# Recognizing the helices and loops of TFIID subunit 12

A surface that mixes exposed hydrocarbon with charged groups poses a double problem: a partner must shield the first from water without stranding the second. Transcription initiation factor TFIID subunit 12 from Ditylenchus dipsaci presents such a surface, with helices rich in leucine, valine and methionine joined by loops bearing acids and lysines.

Target sequence: MYPFARLKFPKLAANMDKISLEQMLKQMDSSARMENDVRDVLTDYVDDYLNQLLKKSCELAKHRGSKKLQMKDVEYALEHYFK

The starting minibinder has 83 residues, forming three helices with a long loop between the first and second.

Starting sequence: QSEIAELAKKWIEQSMQEYVKENGEEVEEVDLEDEEEEDEKSSALVLFLAIFKSGLADLKKKGNKSLYKKVKSLFEELWKEIQ

Co-folded model of the target and the binder:
Amino acid sequence: MYPFARLKFPKLAANMDKISLEQMLKQMDSSARMENDVRDVLTDYVDDYLNQLLKKSCELAKHRGSKKLQMKDVEYALEHYFK
Amino acid sequence: QSEIAELAKKWIEQSMQEYVKENGEEVEEVDLEDEEEEDEKSSALVLFLAIFKSGLADLKKKGNKSLYKKVKSLFEELWKEIQ
Repeated sequence: MYPFARLKFPKLAANMDKISLEQMLKQMDSSARMENDVRDVLTDYVDDYLNQLLKKSCELAKHRGSKKLQMKDVEYALEHYFK
Repeated sequence: QSEIAELAKKWIEQSMQEYVKENGEEVEEVDLEDEEEEDEKSSALVLFLAIFKSGLADLKKKGNKSLYKKVKSLFEELWKEIQ
């Protein structure tokens, strides 16, 4: 039997393989390095933050009567519900 | 136009698509056909920065001074690149 709860939490981390926090950091400064303890903390934080933000963004899209999530829903959520 | 802004936009777009795919309820898809690409890139950068600020505040509350200093140094470096 497949542990459902374990699979839910790493899904954004798997998504990060193609465009990752380290890739964005290297684009800013090619000499930059992210220590393993920093990477672990930020990866976990990023996943949790994105899940909460995107959940709210989908609620906003539904409230405006749409079945489609748009970037403006994310912008509104970020501006009004997240600092 | 900053290369990091474009990477951040792709990152958030992928995150939006994966979230809806995994958690699709009343919102079934992502609409990426908006014509205001500069606003989307700016919002993606703001999101990236907000995640670091929020993570930094959380580390300060938890009292992990070593990790706080490392993340703060990385945030200040990223802030210079975004300016």

All structures and outcomes described here come from computation, and none from experiment. Each candidate is built on the best design so far, called the template, and is compared with it.

## 1. E3A+A8M+L74M

The E3A+A8M+L74M candidate is predicted to show much weaker binding than the template. In the template, binder Glu3 hydrogen-bonds to target Gln27, binder Ala8 grazes target Met24, and binder Leu74 rests on target Leu25. Alanine cannot keep that side-chain hydrogen bond, and the methionines may fit poorly. The candidate cannot be placed reliably on the target, however, so the cause remains open.

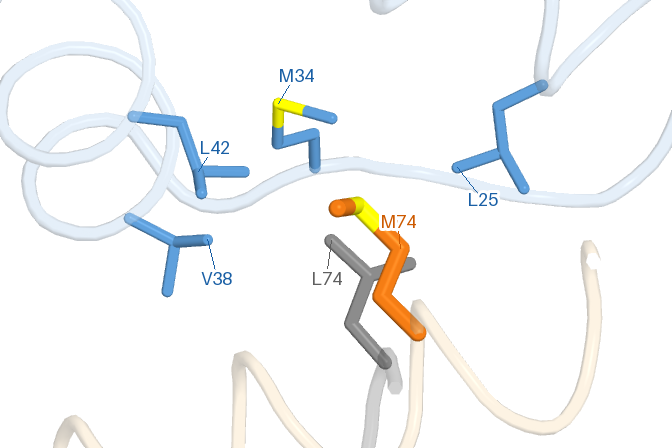
Binder substitution L74M, with the old side chain gray and the new one orange, beside target Leu25, Met34, Val38 and Leu42 in blue. Only one of the repeated predictions is pictured each time, with dashes for its possible hydrogen bonds; the text counts only contacts that most of the models share.

## 2. L7Y+A50L

The L7Y+A50L candidate's predicted grip on the target is far looser than before. Binder Leu7 lies against target Ile19 and Met24, while binder Ala50 just reaches target Tyr49 and Leu78. Both substitutions add bulk, so crowding is plausible, but no dependable bound structure emerges to confirm it.

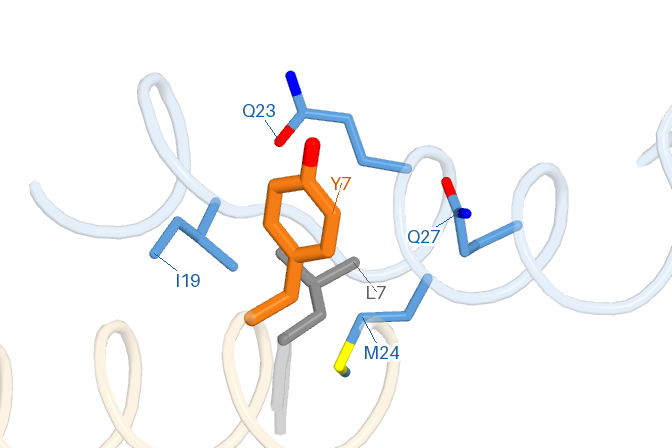
L7Y, laid onto the template's pose, with target Ile19, Gln23, Met24 and Gln27.

## 3. Y19E+E40M

Computed binding strength for Y19E+E40M seems far lower than for the template. Binder Tyr19 covers target Leu54, Lys55 and Cys58, whereas binder Glu40 has no lasting partner. Putting a carboxylate in place of a ring over largely nonpolar surface is the likelier cause, although the substitutions are not separated and the candidate's placement is uncertain.

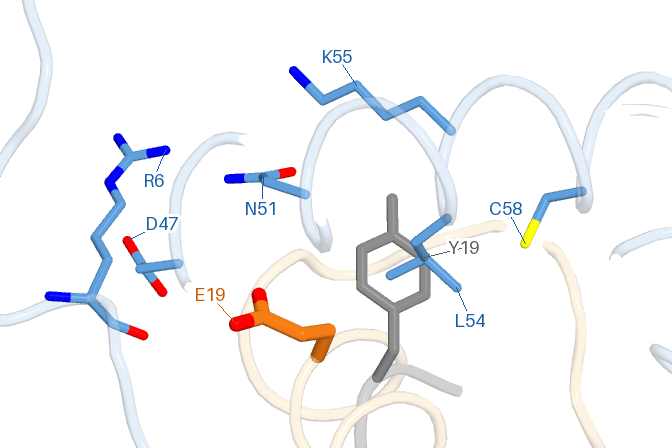
Y19E with nearby target residues, including Asn51, Leu54, Lys55 and Cys58.

## 4. K70V+E77Q

The K70V+E77Q candidate is expected to show weaker binding than the template. Binder Lys70 touches target Val38 and forms salt bridges with target Glu35 and Asp37; valine keeps only the Val38 contact. Binder Gln77 removes a negative charge near target Asp29 and hydrogen-bonds to the backbone of target Met28. The lost ion pairing may outweigh that gain, though contacts also shift elsewhere.

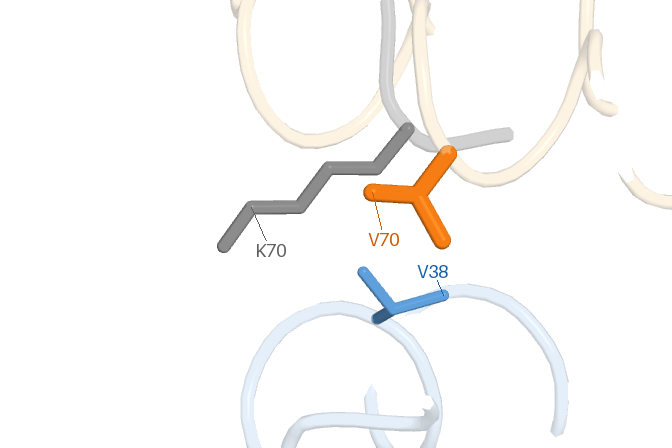
K70V beside target Val38, with the old binder laid onto the new pose.

## 5. S15A

With S15A, the modelled grip on the target is tighter than before. Binder Ser15 only brushes target Leu50 and Leu54, while alanine settles against target Met16. A hydroxyl is costly to bury without a hydrogen-bond partner, so a plain methyl group probably suits these nonpolar surroundings better. S15A is carried forward in the new template.

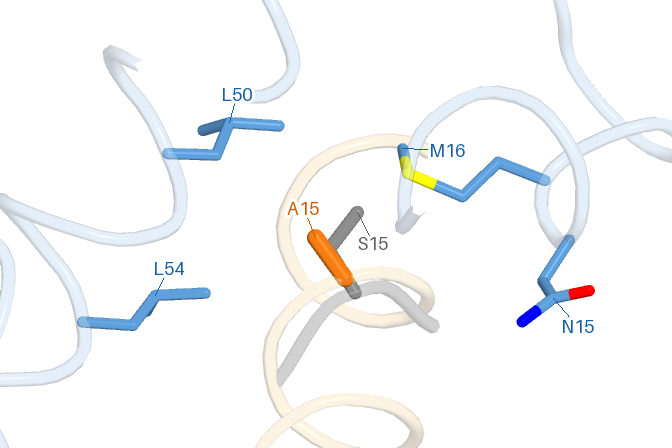
S15A among target Asn15, Met16, Leu50 and Leu54.

## 6. E29Y+E81M

Predicted binding strength for E29Y+E81M seems lower than for the template. Binder Glu29 pairs its backbone with those of target Lys67 and Leu69 and forms a salt bridge with target Lys68. Tyrosine retains only a glancing contact with Leu69. Binder Met81 keeps the contact with target Met28 and adds target Asp29, but binder Trp11 and Ala15 leave target Met16. Disrupted pairing between the loops is a reasonable explanation.

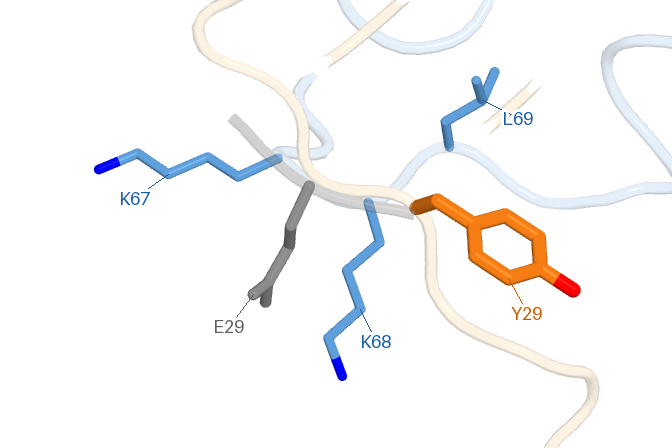
E29Y beside target Lys67, Lys68 and Leu69.

## 7. L32T

The L32T candidate is predicted to bind on par with the template. Neither leucine nor threonine at this binder loop position holds a persistent target contact here, which may explain the indifference. The template keeps Leu32.

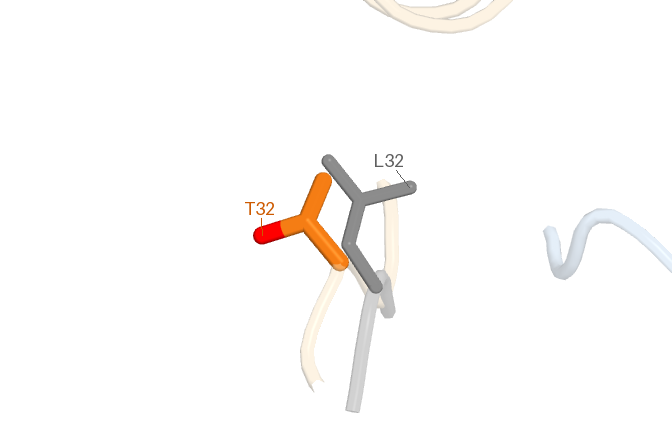
L32T, with no target residue close enough to be drawn.

## 8. E18A+E26F

The E18A+E26F candidate's computed grip is far looser than the template's. Binder Glu18 lightly touches target Leu12 and Asn15, and binder Glu26 lies against target Lys62. These modest contacts do not explain so large a loss. With no trustworthy model of the complex, neither substitution can be blamed individually.

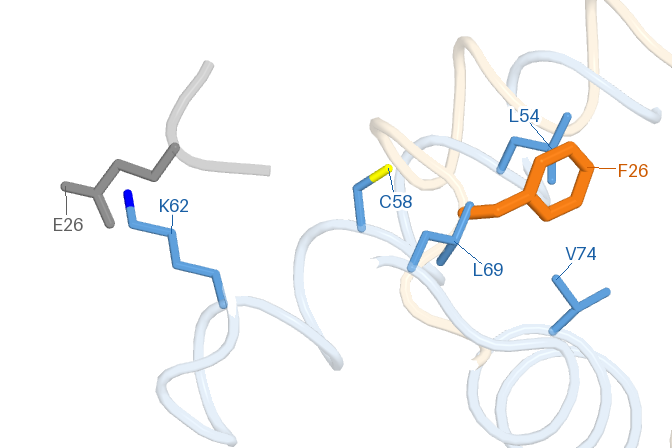
E26F, laid onto the template's pose, with target Leu54, Cys58, Lys62, Leu69 and Val74.

## 9. V30A

Modelled binding strength for V30A seems far lower than for the template. Both side chains merely skim target Leu69, so direct contact explains little. However, neighbouring binder Glu29 loses its packing and salt bridge with target Lys68, and binder Lys10 leaves target Ile19. The β-branched valine may help hold the loop in an extended shape suited to pairing.

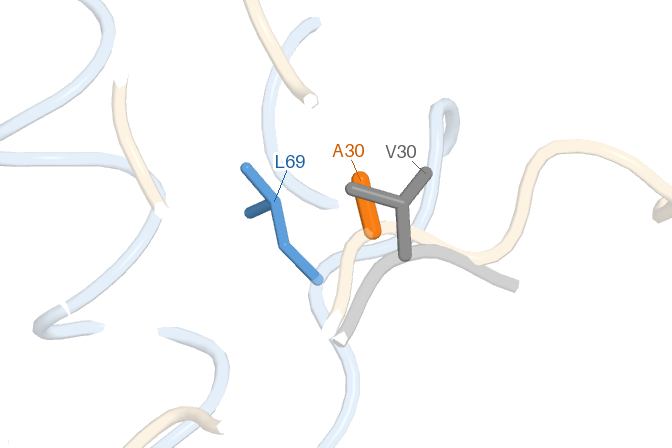
V30A beside target Leu69.

## 10. A15I+M16K+E29L

The A15I+M16K+E29L candidate is expected to show much weaker binding than the template. Binder Ala15 meets target Met16, while the binder's own Met16 nestles among target Leu69, Gln70, Met71 and Val74. Isoleucine may crowd the first site, lysine brings charge to the second, and leucine cannot replace binder Glu29's salt bridge with target Lys68. Any of these could contribute, and the bound arrangement is unresolved.

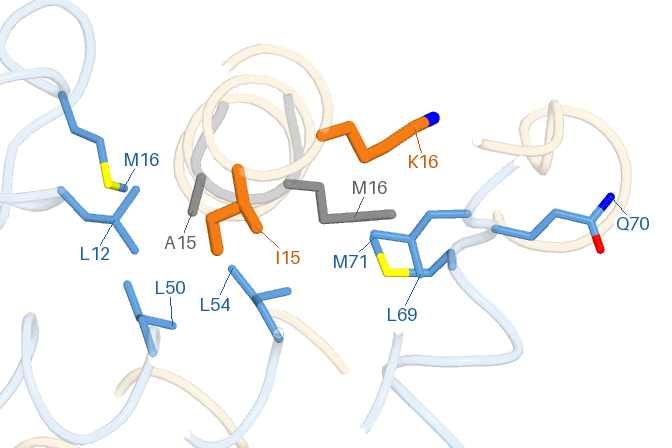
A15I+M16K, laid onto the template's pose, with target residues including Met16, Leu50, Leu69 and Met71.

## 11. M16L

With M16L, the predicted grip is far looser than before. Leucine preserves hydrophobicity, yet no convincing complex results. The space among target Leu69, Gln70, Met71 and Val74 appears to select for shape: methionine's flexible, unbranched chain may reach where a shorter, forked one cannot.

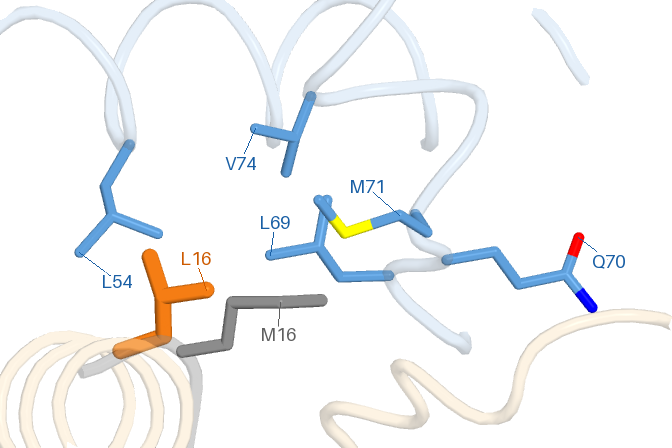
M16L among target Leu54, Leu69, Gln70, Met71 and Val74.

## 12. I4F+D31A

Computed binding strength for I4F+D31A seems level with the template. Binder Phe4 retains contact with target Gln27 and Met28 and adds target Met24. Binder Ala31 gives up the hydrogen bond to target Gln70 and the packing on target Lys68, but preserves the backbone bond to target Leu69. Both substitutions may be neutral, or a gain may offset a loss. Neither is kept.

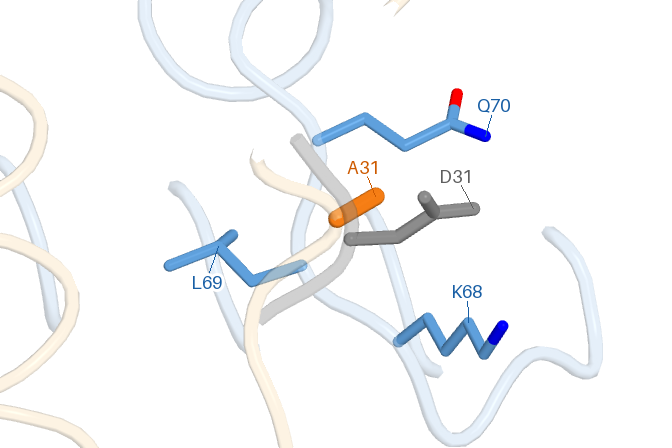
D31A beside target Lys68, Leu69 and Gln70.

## 13. K9R+L67F

The K9R+L67F candidate is predicted to show weaker binding than the template. Binder Arg9 loses lysine's faint contact with target Met71. Binder Phe67 stays on target Val38 and Val41 but, unlike leucine, misses target Asp37. Farther away, binder Trp11, Gln14 and Ala15 all part from target Met16. Other contacts form, suggesting a rearranged and less favorable fit.

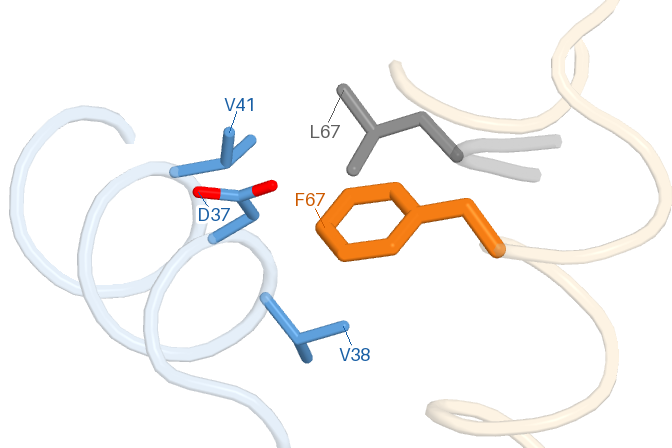
L67F against target Asp37, Val38 and Val41.

## 14. V27K+D31F+E77H

The V27K+D31F+E77H candidate's modelled grip is far looser than before. Binder Val27 sits on target Cys58 and Leu69, whereas lysine finds no steady partner. Binder Phe31 bonds to the backbone of target Lys67 as well as Leu69, while binder Glu28 loses its backbone bond and salt bridge to that lysine. Binder His77 scarcely reaches target Asp29. The pattern suggests that the loop slips out of register, though no single substitution is isolated as the cause.

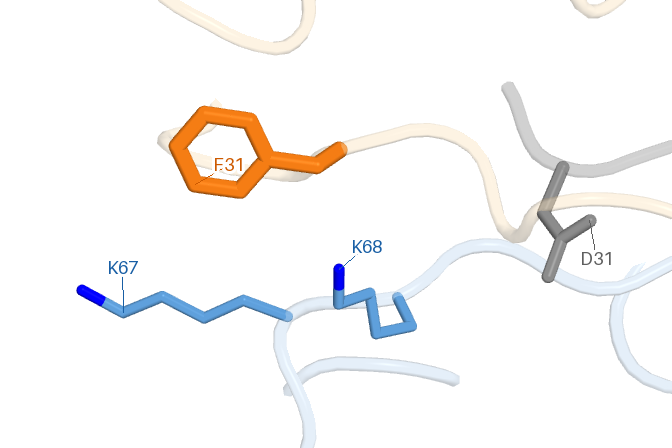
D31F near target Lys67 and Lys68, with the old binder laid onto the new pose.

## 15. E26F+E35Y+S43L

Predicted binding strength for E26F+E35Y+S43L seems higher than for the template. Where binder Glu26 meets only target Lys62, phenylalanine also spreads over target Gly65, Ser66 and Lys67. Binder position 35, previously unengaged, now lays a tyrosine against target Met71, Lys72 and Glu75 and hydrogen-bonds to that glutamate. Binder Leu43 adds target Met71 to serine's contact with target Glu75.

The larger side chains probably bury more surface, but the credit belongs to the set, particularly as E26F fares badly alongside E18A. All three substitutions enter the template.

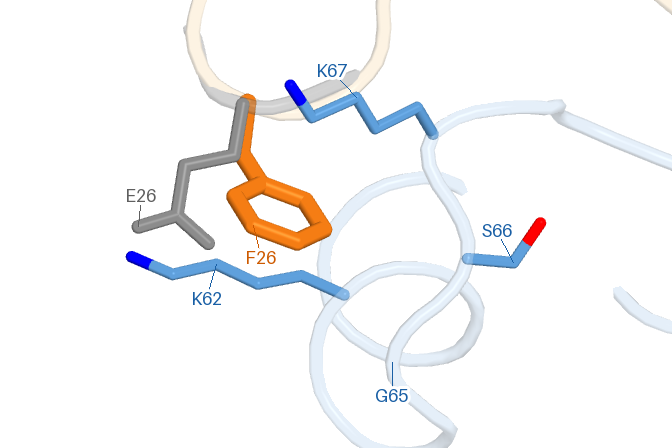
E26F against target Lys62, Gly65, Ser66 and Lys67.

## 16. Q14R

The Q14R candidate is expected to show weaker binding than the template. Glutamine and arginine both lie against target Met16. Elsewhere, binder Glu18 loses target Leu12, binder Leu7 trades target Gln23 for Gln27, and binder Leu67 gains target Val41. These shifts offer no clear explanation, and Gln14 stays in the template.

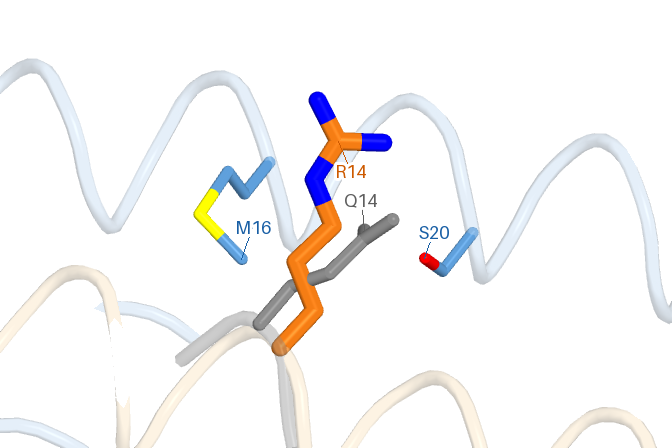
Q14R near target Met16 and Ser20.

## 17. E40K+G55L

With E40K+G55L, the computed grip is tighter than before. Binder position 40 contacts target Met71 with either charge. Binder Gly55 hardly reaches target Tyr45, whereas leucine fits against target Val41, Leu42 and Tyr45. Neighbouring binder Ser54 moves from target Tyr49 to Tyr45 and gains hydrogen bonding there. Filling a nonpolar gap with a good helix former is the likely benefit, although E40K may contribute. Both substitutions are carried forward.

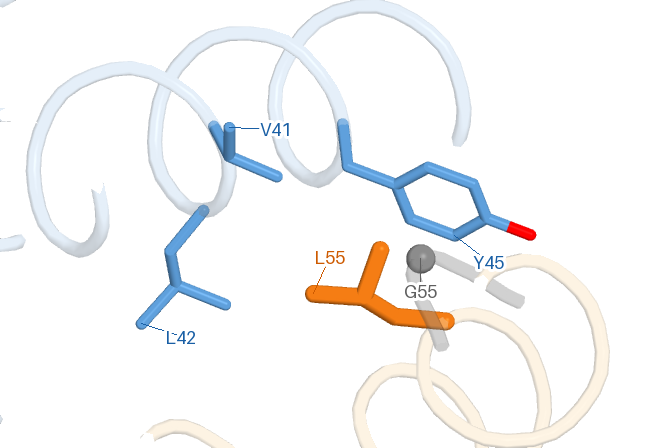
G55L against target Val41, Leu42 and Tyr45.

## The resulting design

The best design overall is candidate 17, which carries S15A+E26F+E35Y+E40K+S43L+G55L. It is predicted to bind far better than the starting design, and its interface is modelled with confidence.

Final sequence: QSEIAELAKKWIEQAMQEYVKENGEFVEEVDLEDYEEEDKKSLALVLFLAIFKSLLADLKKKGNKSLYKKVKSLFEELWKEIQ

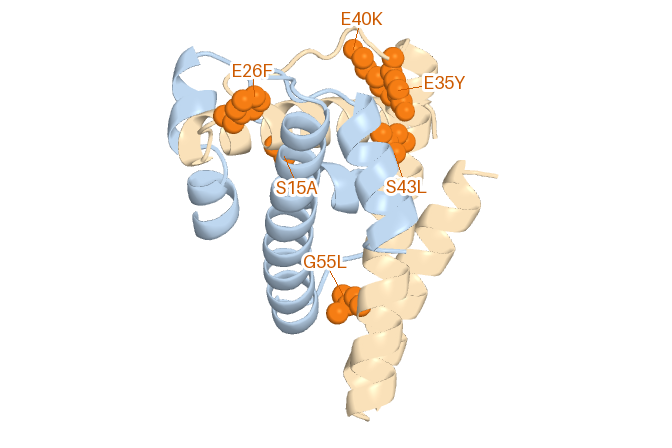
The final complex, with the target pale blue, the binder pale orange and the side chains that differ from the start as orange spheres.

## What this target wants from a binder

The predictions favor closely fitted nonpolar side chains along the target's helices. On the binder's first helix, these are Leu7, Trp11, a small Ala15, a flexible Met16 and an aromatic Tyr19. On its second, Leu47, Phe48, Ile51 and Phe52 are joined by Leu55, which covers target Val41, Leu42 and Tyr45.

The binder loop is favored when Glu28, Glu29 and Asp31 pair by their backbones with target Lys67 and Leu69, apparently supported by binder Val27 and Val30. Binder Phe26, Tyr35 and Leu43, as a set, extend the covered surface. Charge is best matched locally, with binder loop acids facing target Lys67 and Lys68, and binder Lys70 facing target Glu35 and Asp37.

The predictions disfavor the binder substitutions M16L, V30A and, less severely, Q14R, each on its own. With less certainty, because the changes come in combinations, they also argue against placing charge at binder positions 16, 19 or 27, enlarging binder Leu7 or Leu67, and surrendering the salt bridges of binder Glu29 or Lys70. Added bulk appears most useful where it reaches uncovered surface and leaves the loop pairing intact.